# Fitting a nanobody to a Pseudomonas immunity protein

A binder at this site must cover aliphatic and aromatic side chains on the target's helices while accommodating arginines in the neighbouring loops. Burying nonpolar surface is generally favorable, whereas taking water away from a charged group has a cost. The target is an immunity protein from Pseudomonas, possibly a single domain of it, and the binder is a nanobody.

Target sequence: MSYLESVIINEPIADVLTAFIPRVPYQTIDYLYVQFKFEVIANGELIEVYKQLFKDGVFVKNEKGQPMKGPNWSVPDFVTLNKYRADTLDTPSNPV

Starting nanobody: EVQLVESGGGLVQAGGSLRLSCVASGILVSTNGLAWYRQPPGNERDWVATIVGKLIDYADSVKGRFTVSRDNAKNTLYLQMNSLEPEDTATYYCWDMASFIWGQGTLVTVSS

This is the structural model for those sequences.
């Protein structure tokens, strides 16, 4: 099971979005759920959690309408704990 | 240890082409999600393109001009940039979704 498959299957939707959306477009995350956990898409769960993250101040939009880290953004635990990475000893601290 | 090393940047005239390379170690380009970003002088990093599995997606500003590809044997991600415009001037970075690692960047300067 790949790193991304493991993350999609095991982590809360909100944590997945929080980790990746500042760096990849929404449709990338949508694609991963289609591949690995389709019920999240079929039930409309992904888009509803995404909207809630804006309401919660986790994301804000820049001048171009693109999501960026909001005042309540914080790195999810699965990232800081290197839960799914093969080489946790060499993980550099690069939160951007 | 994960490392990403970009290369291929340089000075090119408007309308020209460049191909950037991102050579990876410590991860497999074939199985990871990877992205290209660019940082214009004095600005924040802007998303350019993402490749995850069979999905390749581009920012509207580069769609039709830039192409992402892989060479799995060389563990290398490419960005082919055609029809370059002065607005494409930036430092270009690759980024790995699994490790959250950035490369050091490669500078592209497009002159008019």
């Amino acid at each position: 099971m790949s790193y991304l498959e493991s993350v999609i299957i095991n982590e809360p939707i909100a944590d997945v979005l929080t980790a990746f959306i500042p760096r990849v477009p929404y449709q990338t995350i949508d694609y991963l759920y289609v591949q690995f956990k389709f019920e999240v898409i079929a039930n409309g769960e992904l888009i509803e959690v995404y909207k809630q993250l804006f309401k919660d101040g986790v994301f804000v939009k820049n001048e171009k309408g693109q999501p960026m880290k909001g005042p309540n953004w914080s790195v999810p635990d699965f990232v800081t704990l290197n839960k799914y990475r093969a080489d946790t000893l060499d993980t550099p601290s690069n939160p951007v | 240890e994960v490392q990403l090393v970009e290369s291929g940047g340089g000075l090119v005239q408007a309308g020209g082409s460049l191909r950037l390379s991102c050579v990876a170690s410590g991860i497999l380009v074939s199985t990871n999600g990877l992205a290209w970003y660019r940082q214009p002088p004095g600005n924040e990093r802007d998303w350019v393109a993402t490749i995850v599995g069979k999905l390749i997606d581009y920012a509207d500003s580069v769609k039709g001009r830039f192409t992402v590809s892989r060479d799995n044997a060389k563990n290398t991600l490419y960005l082919q940039m055609n029809s370059l415009e002065p607005e494409d001037t930036a430092t270009y970075y690759c980024w790995d979704m699994a490790s959250f690692i950035w490369g050091q960047g490669t500078l592209v300067t497009v002159s008019s």

Numbering runs sequentially along each chain, not by an antibody convention. All structures and changes in binding described here are computed, not measured.

At the outset, the binder's CDR2 loop lies against target Thr28, Tyr31 and Leu32, and its CDR3 reaches target residues including Tyr3, Phe20 and Val24. The binder's framework meets target Arg23 and Pro25. Each variant is made from the best design so far and compared with it.

## W95F

For W95F, the prediction is weaker binding than in the starting design. Binder Trp95, in CDR3, rests against target Arg23 and Val24, but with phenylalanine the complex cannot be modelled reliably. The broad indole ring may supply surface that a smaller ring cannot, though no dependable structure shows this. Trp95 stays.

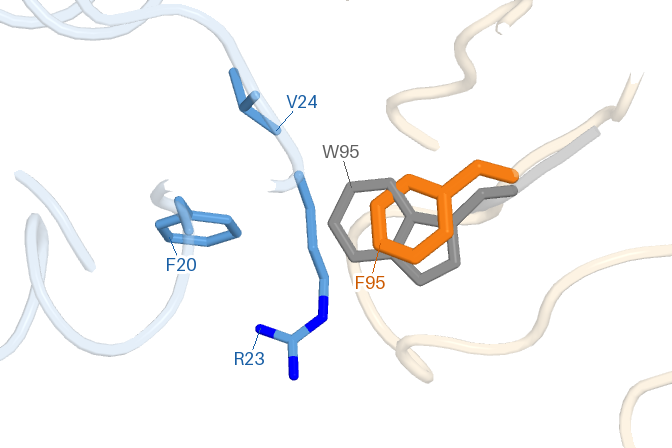
W95F near target Phe20, Arg23 and Val24, with the old side chain gray, the new one orange and target residues blue. Only one of the repeated predictions is pictured each time, with dashes for its possible hydrogen bonds; only those that persist from model to model count as bonds in the text.

## L55Y

When you put L55Y into the binder, predicted affinity roughly holds. In CDR2, Leu55 touches target Tyr31, and tyrosine extends the contact to target Gln27 and Thr28. Binder Trp95 also gains target Phe20. However, binder Val52 loses target Thr28 and Leu32, and binder Lys54 loses its backbone hydrogen bond to target Tyr31. Gains and losses plausibly cancel, and Leu55 remains.

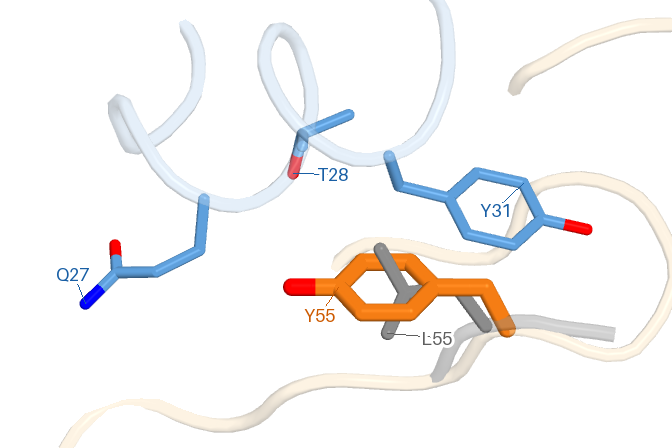
L55Y beside target Gln27, Thr28 and Tyr31.

## K54Y

With K54Y, modelled binding stays about where it is. Lysine and tyrosine at this CDR2 position both hydrogen-bond to target Tyr31 through the binder's backbone. A main-chain bond can survive a change of side chain, which probably explains why such different residues perform alike. The edit is not kept.

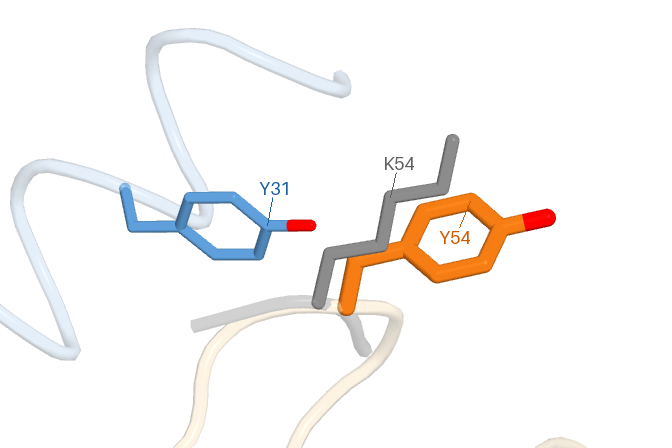
K54Y next to target Tyr31.

## G53F

G53F is predicted to improve binding. Binder Gly53, in CDR2, has no side chain and only grazes target Tyr31. Phenylalanine packs against target Leu4, Tyr31, Leu32 and Phe36, a largely hydrophobic group well suited to an aromatic ring. Burial of that surface is the likely benefit, although the binder's pose also shifts and may contribute. This variant becomes the best design so far.

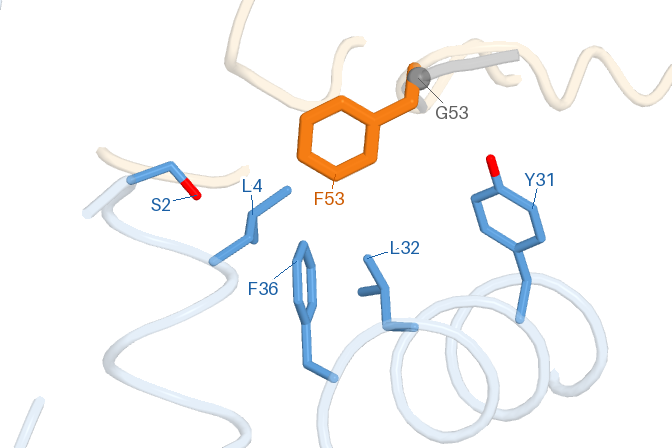
G53F among target Ser2, Leu4, Tyr31, Leu32 and Phe36.

## A98W

Put A98W into the binder and predicted affinity falls. In CDR3, Ala98 contacts target Tyr3. Tryptophan keeps that contact, adds target Arg85 and hydrogen-bonds to the backbone of target Tyr84. These additions do not explain the decline, but they show that more contact need not mean a better design. The edit is dropped.

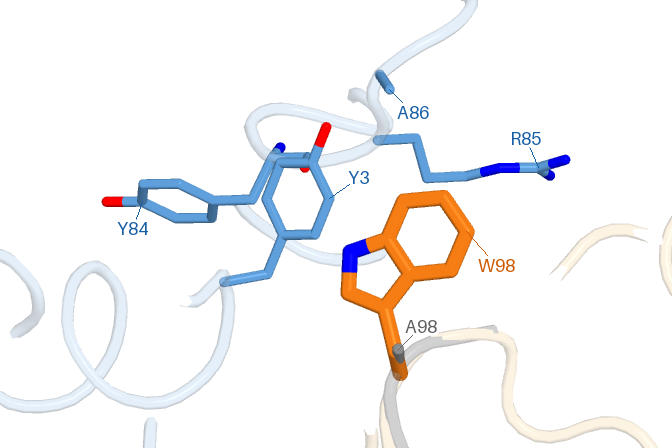
A98W with target Tyr3, Tyr84, Arg85 and Ala86.

## L55G

Under L55G, computed binding is essentially unchanged. The binder gives up leucine's packing against target Tyr31, while the backbone of Gly55 forms a hydrogen bond to the same residue. With leucine, tyrosine and glycine all faring similarly, this position seems to accept several ways of meeting the target. Leu55 is retained.

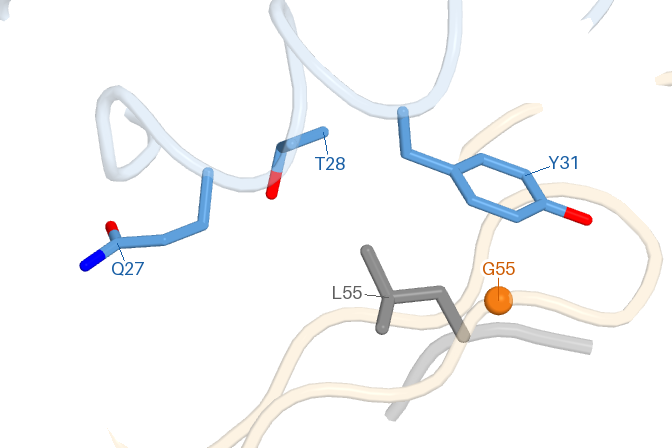
L55G alongside target Gln27, Thr28 and Tyr31.

## A98E

The prediction for A98E is stronger binding. Where binder Ala98 reaches only target Tyr3, glutamate lies against both Tyr3 and Arg85. A flexible chain with a polar tip plausibly suits these neighbours. Opposite charges might help too, but the modelled contact with the arginine is packing, not a salt bridge. The best design so far now carries G53F+A98E.

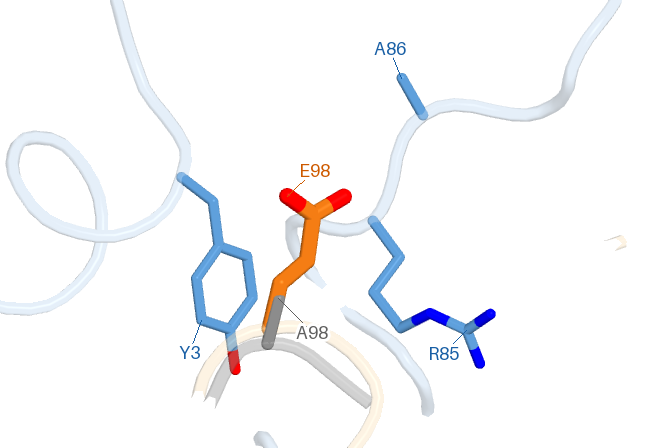
A98E near target Tyr3, Arg85 and Ala86.

## E98D

When E98D goes into the binder, expected affinity drops. Aspartate keeps glutamate's charge but is a methylene shorter. It still touches target Tyr3 and adds a backbone hydrogen bond to it, yet loses target Arg85. Binder Trp102, in the framework, also loses target Arg23. Reach appears to matter here, and Glu98 stays.

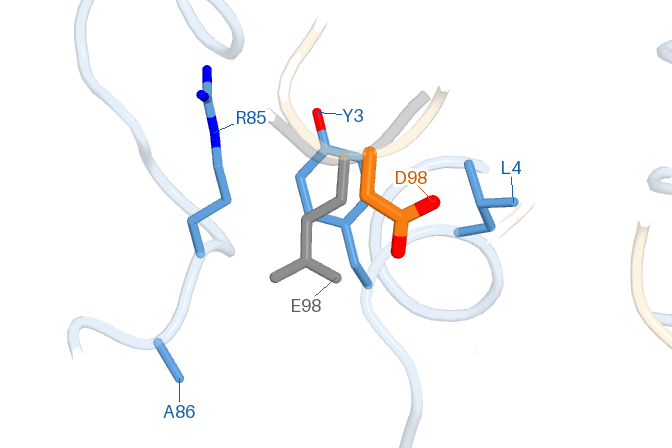
E98D with target Tyr3, Leu4, Arg85 and Ala86.

## N32E

With N32E, predicted binding goes down. Binder Asn32, in CDR1, just brushes target Leu4, and glutamate makes no persistent contact with the target. So small a loss hardly explains the result. A charge near a hydrophobic patch may be costly, or asparagine may support the loop's shape. The edit is discarded.

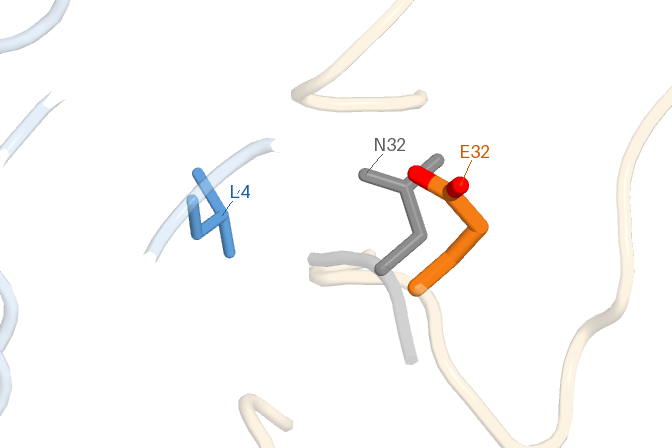
N32E in the vicinity of target Leu4.

## E98F

E98F weakens modelled binding relative to the best design so far. Phenylalanine at this CDR3 position meets target Tyr3 and Arg85, just as glutamate does, so the contacts alone do not separate them. Together with the tryptophan result, this suggests that a rigid, bulky ring suits the spot poorly. The binder keeps Glu98.

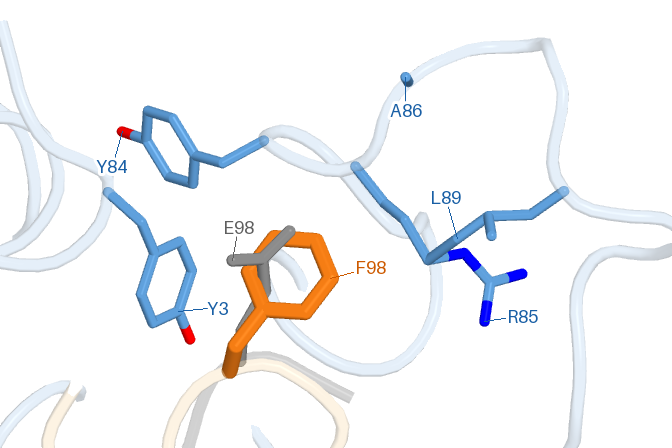
E98F near target Tyr3, Tyr84, Arg85, Ala86 and Leu89.

## M97I

Introduce M97I and predicted affinity falls sharply. Binder Met97, in CDR3, nestles against target Leu4, Phe20 and Val24, whereas the isoleucine variant yields no trustworthy bound structure. Both residues are hydrophobic, but methionine is long and flexible, while isoleucine branches next to the backbone. Shape is therefore a reasonable, though unconfirmed, explanation. Met97 stays.

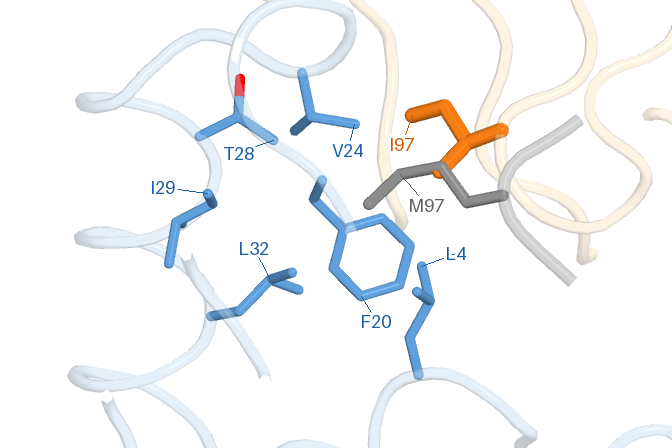
M97I among target Leu4, Phe20, Val24, Thr28, Ile29 and Leu32.

## S99H

For S99H, computed binding stays about level. Binder Ser99, in CDR3, makes only glancing contact with target Arg85, and histidine packs against it more fully. The added contact may be too peripheral to matter much, and the edit is not carried forward.

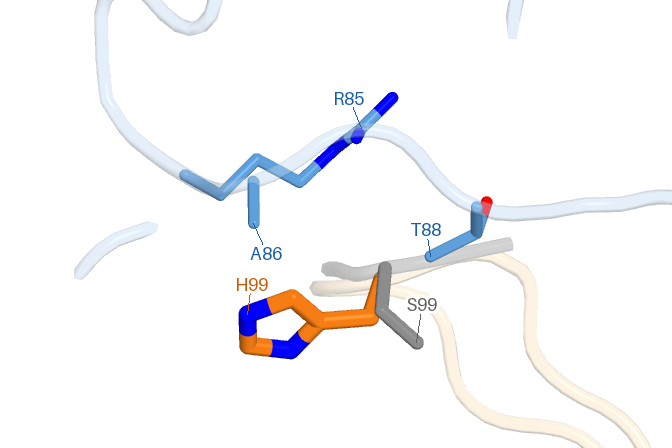
S99H beside target Arg85, Ala86 and Thr88.

## E98Q

E98Q leaves predicted binding much the same as in the best design so far. Glutamine matches glutamate's length without its charge. It keeps target Tyr3 but loses target Arg85, so neither the charge nor that arginine contact looks essential. Across the residues tried at binder position 98, a polar, flexible side chain of this length best fits the results. Glu98 remains.

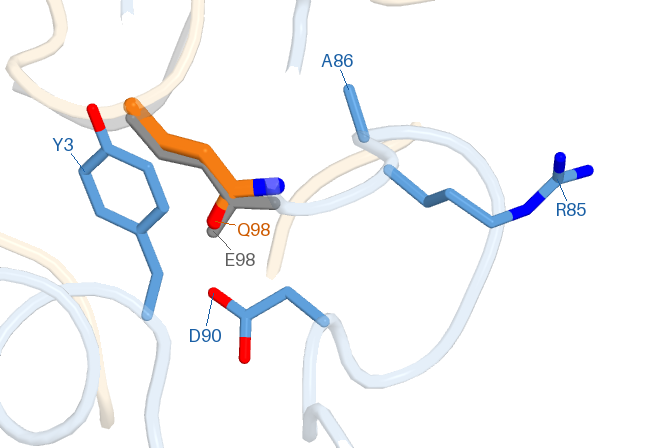
E98Q with target Tyr3, Arg85, Ala86 and Asp90.

## V52I

When you put V52I into the binder, expected affinity drops steeply. In CDR2, Val52 sits against target Thr28, Tyr31 and Leu32. Isoleucine keeps Tyr31 and Leu32 but trades Thr28 for target Leu4. That exchange seems modest for so large an effect. Perhaps the space is snug enough that an extra methylene disturbs the surrounding fit. Val52 is kept.

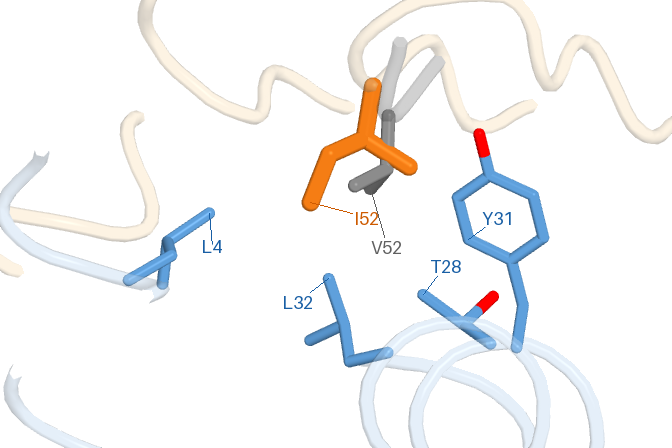
V52I against target Leu4, Thr28, Tyr31 and Leu32.

## D57L

With D57L, predicted binding goes up by a large margin. Binder Asp57, in CDR2, touches target Gln27, and leucine keeps that contact while adding target Pro25. The proline ring offers a nonpolar surface and nothing to balance a negative charge. Leucine probably helps both by covering the ring and by sparing a carboxylate the loss of its water. The best design so far now carries G53F+D57L+A98E.

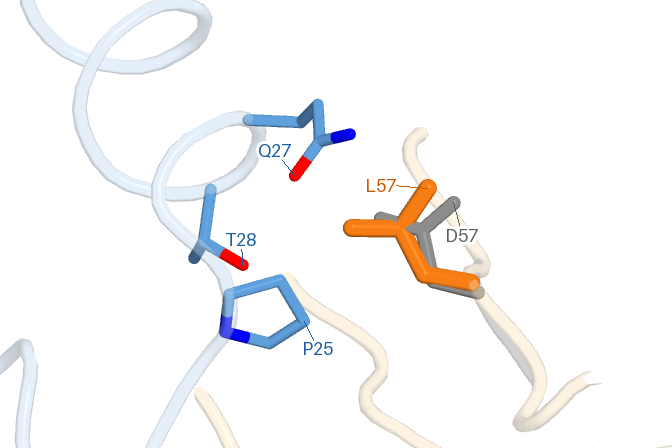
D57L near target Pro25, Gln27 and Thr28.

## S99R

The prediction for S99R is roughly unchanged binding. Where binder Ser99 only skims target Arg85, arginine packs against it and forms a salt bridge with target Asp87. Binder Glu98 also gains a backbone hydrogen bond to target Tyr3. However, the two arginines bring positive charges close together, which may offset these gains. Ser99 stays.

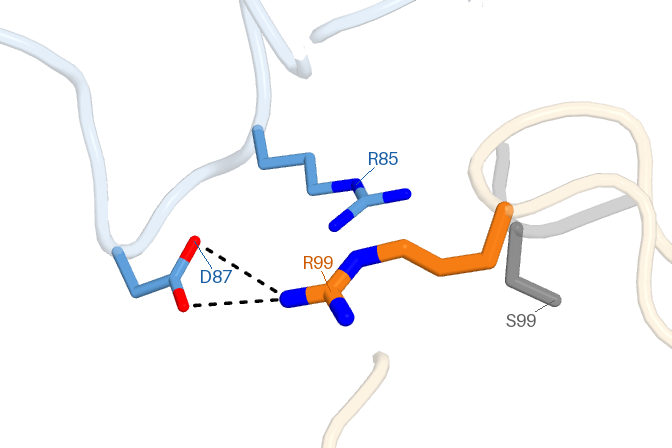
S99R with target Arg85 and Asp87.

## What this target asks of a binder

The best design overall is G53F+D57L+A98E. It is predicted to bind far better than the starting nanobody, and its interface is modelled with confidence.

Final sequence: EVQLVESGGGLVQAGGSLRLSCVASGILVSTNGLAWYRQPPGNERDWVATIVFKLILYADSVKGRFTVSRDNAKNTLYLQMNSLEPEDTATYYCWDMESFIWGQGTLVTVSS

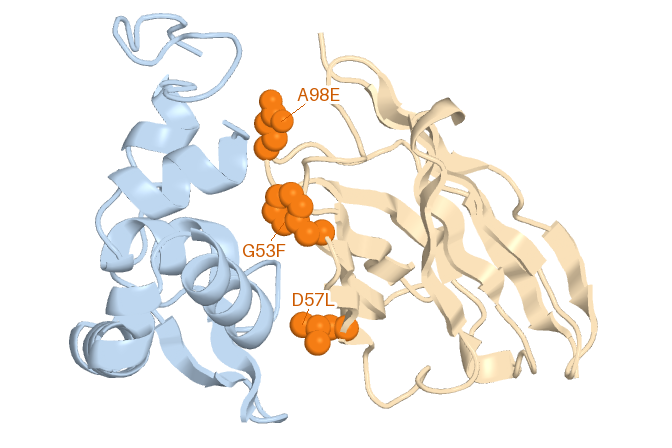
The whole final complex, with the target pale blue, the binder pale orange and side chains that differ from the start as orange spheres.

The predictions favor closely fitted hydrophobic side chains across the centre of the site. In the binder's CDR2, that means valine at 52 against target Thr28, Tyr31 and Leu32, phenylalanine at 53 against target Tyr31, Leu32 and Phe36, and leucine at 57 against target Pro25 and Gln27. In CDR3, they favor tryptophan at 95 against target Arg23 and flexible methionine at 97 against target Leu4, Phe20, Val24 and Thr28. Binder position 98, beside target Tyr3, does best with the polar reach of glutamate or glutamine.

Other binder contacts are present but untested: Phe100 covers target Ala19, Phe20 and Val79, Tyr37 and Trp102 meet target Arg23, and Trp47 meets target Pro25. Binder positions 54, 55 and 99 tolerate the replacements tried without a clear gain.

The predictions argue against even conservative-looking swaps in the binder's core, namely isoleucine at 52 or 97 and phenylalanine at 95. They also disfavor aspartate at 57, glutamate at 32, and aspartate or a bulky aromatic ring at 98.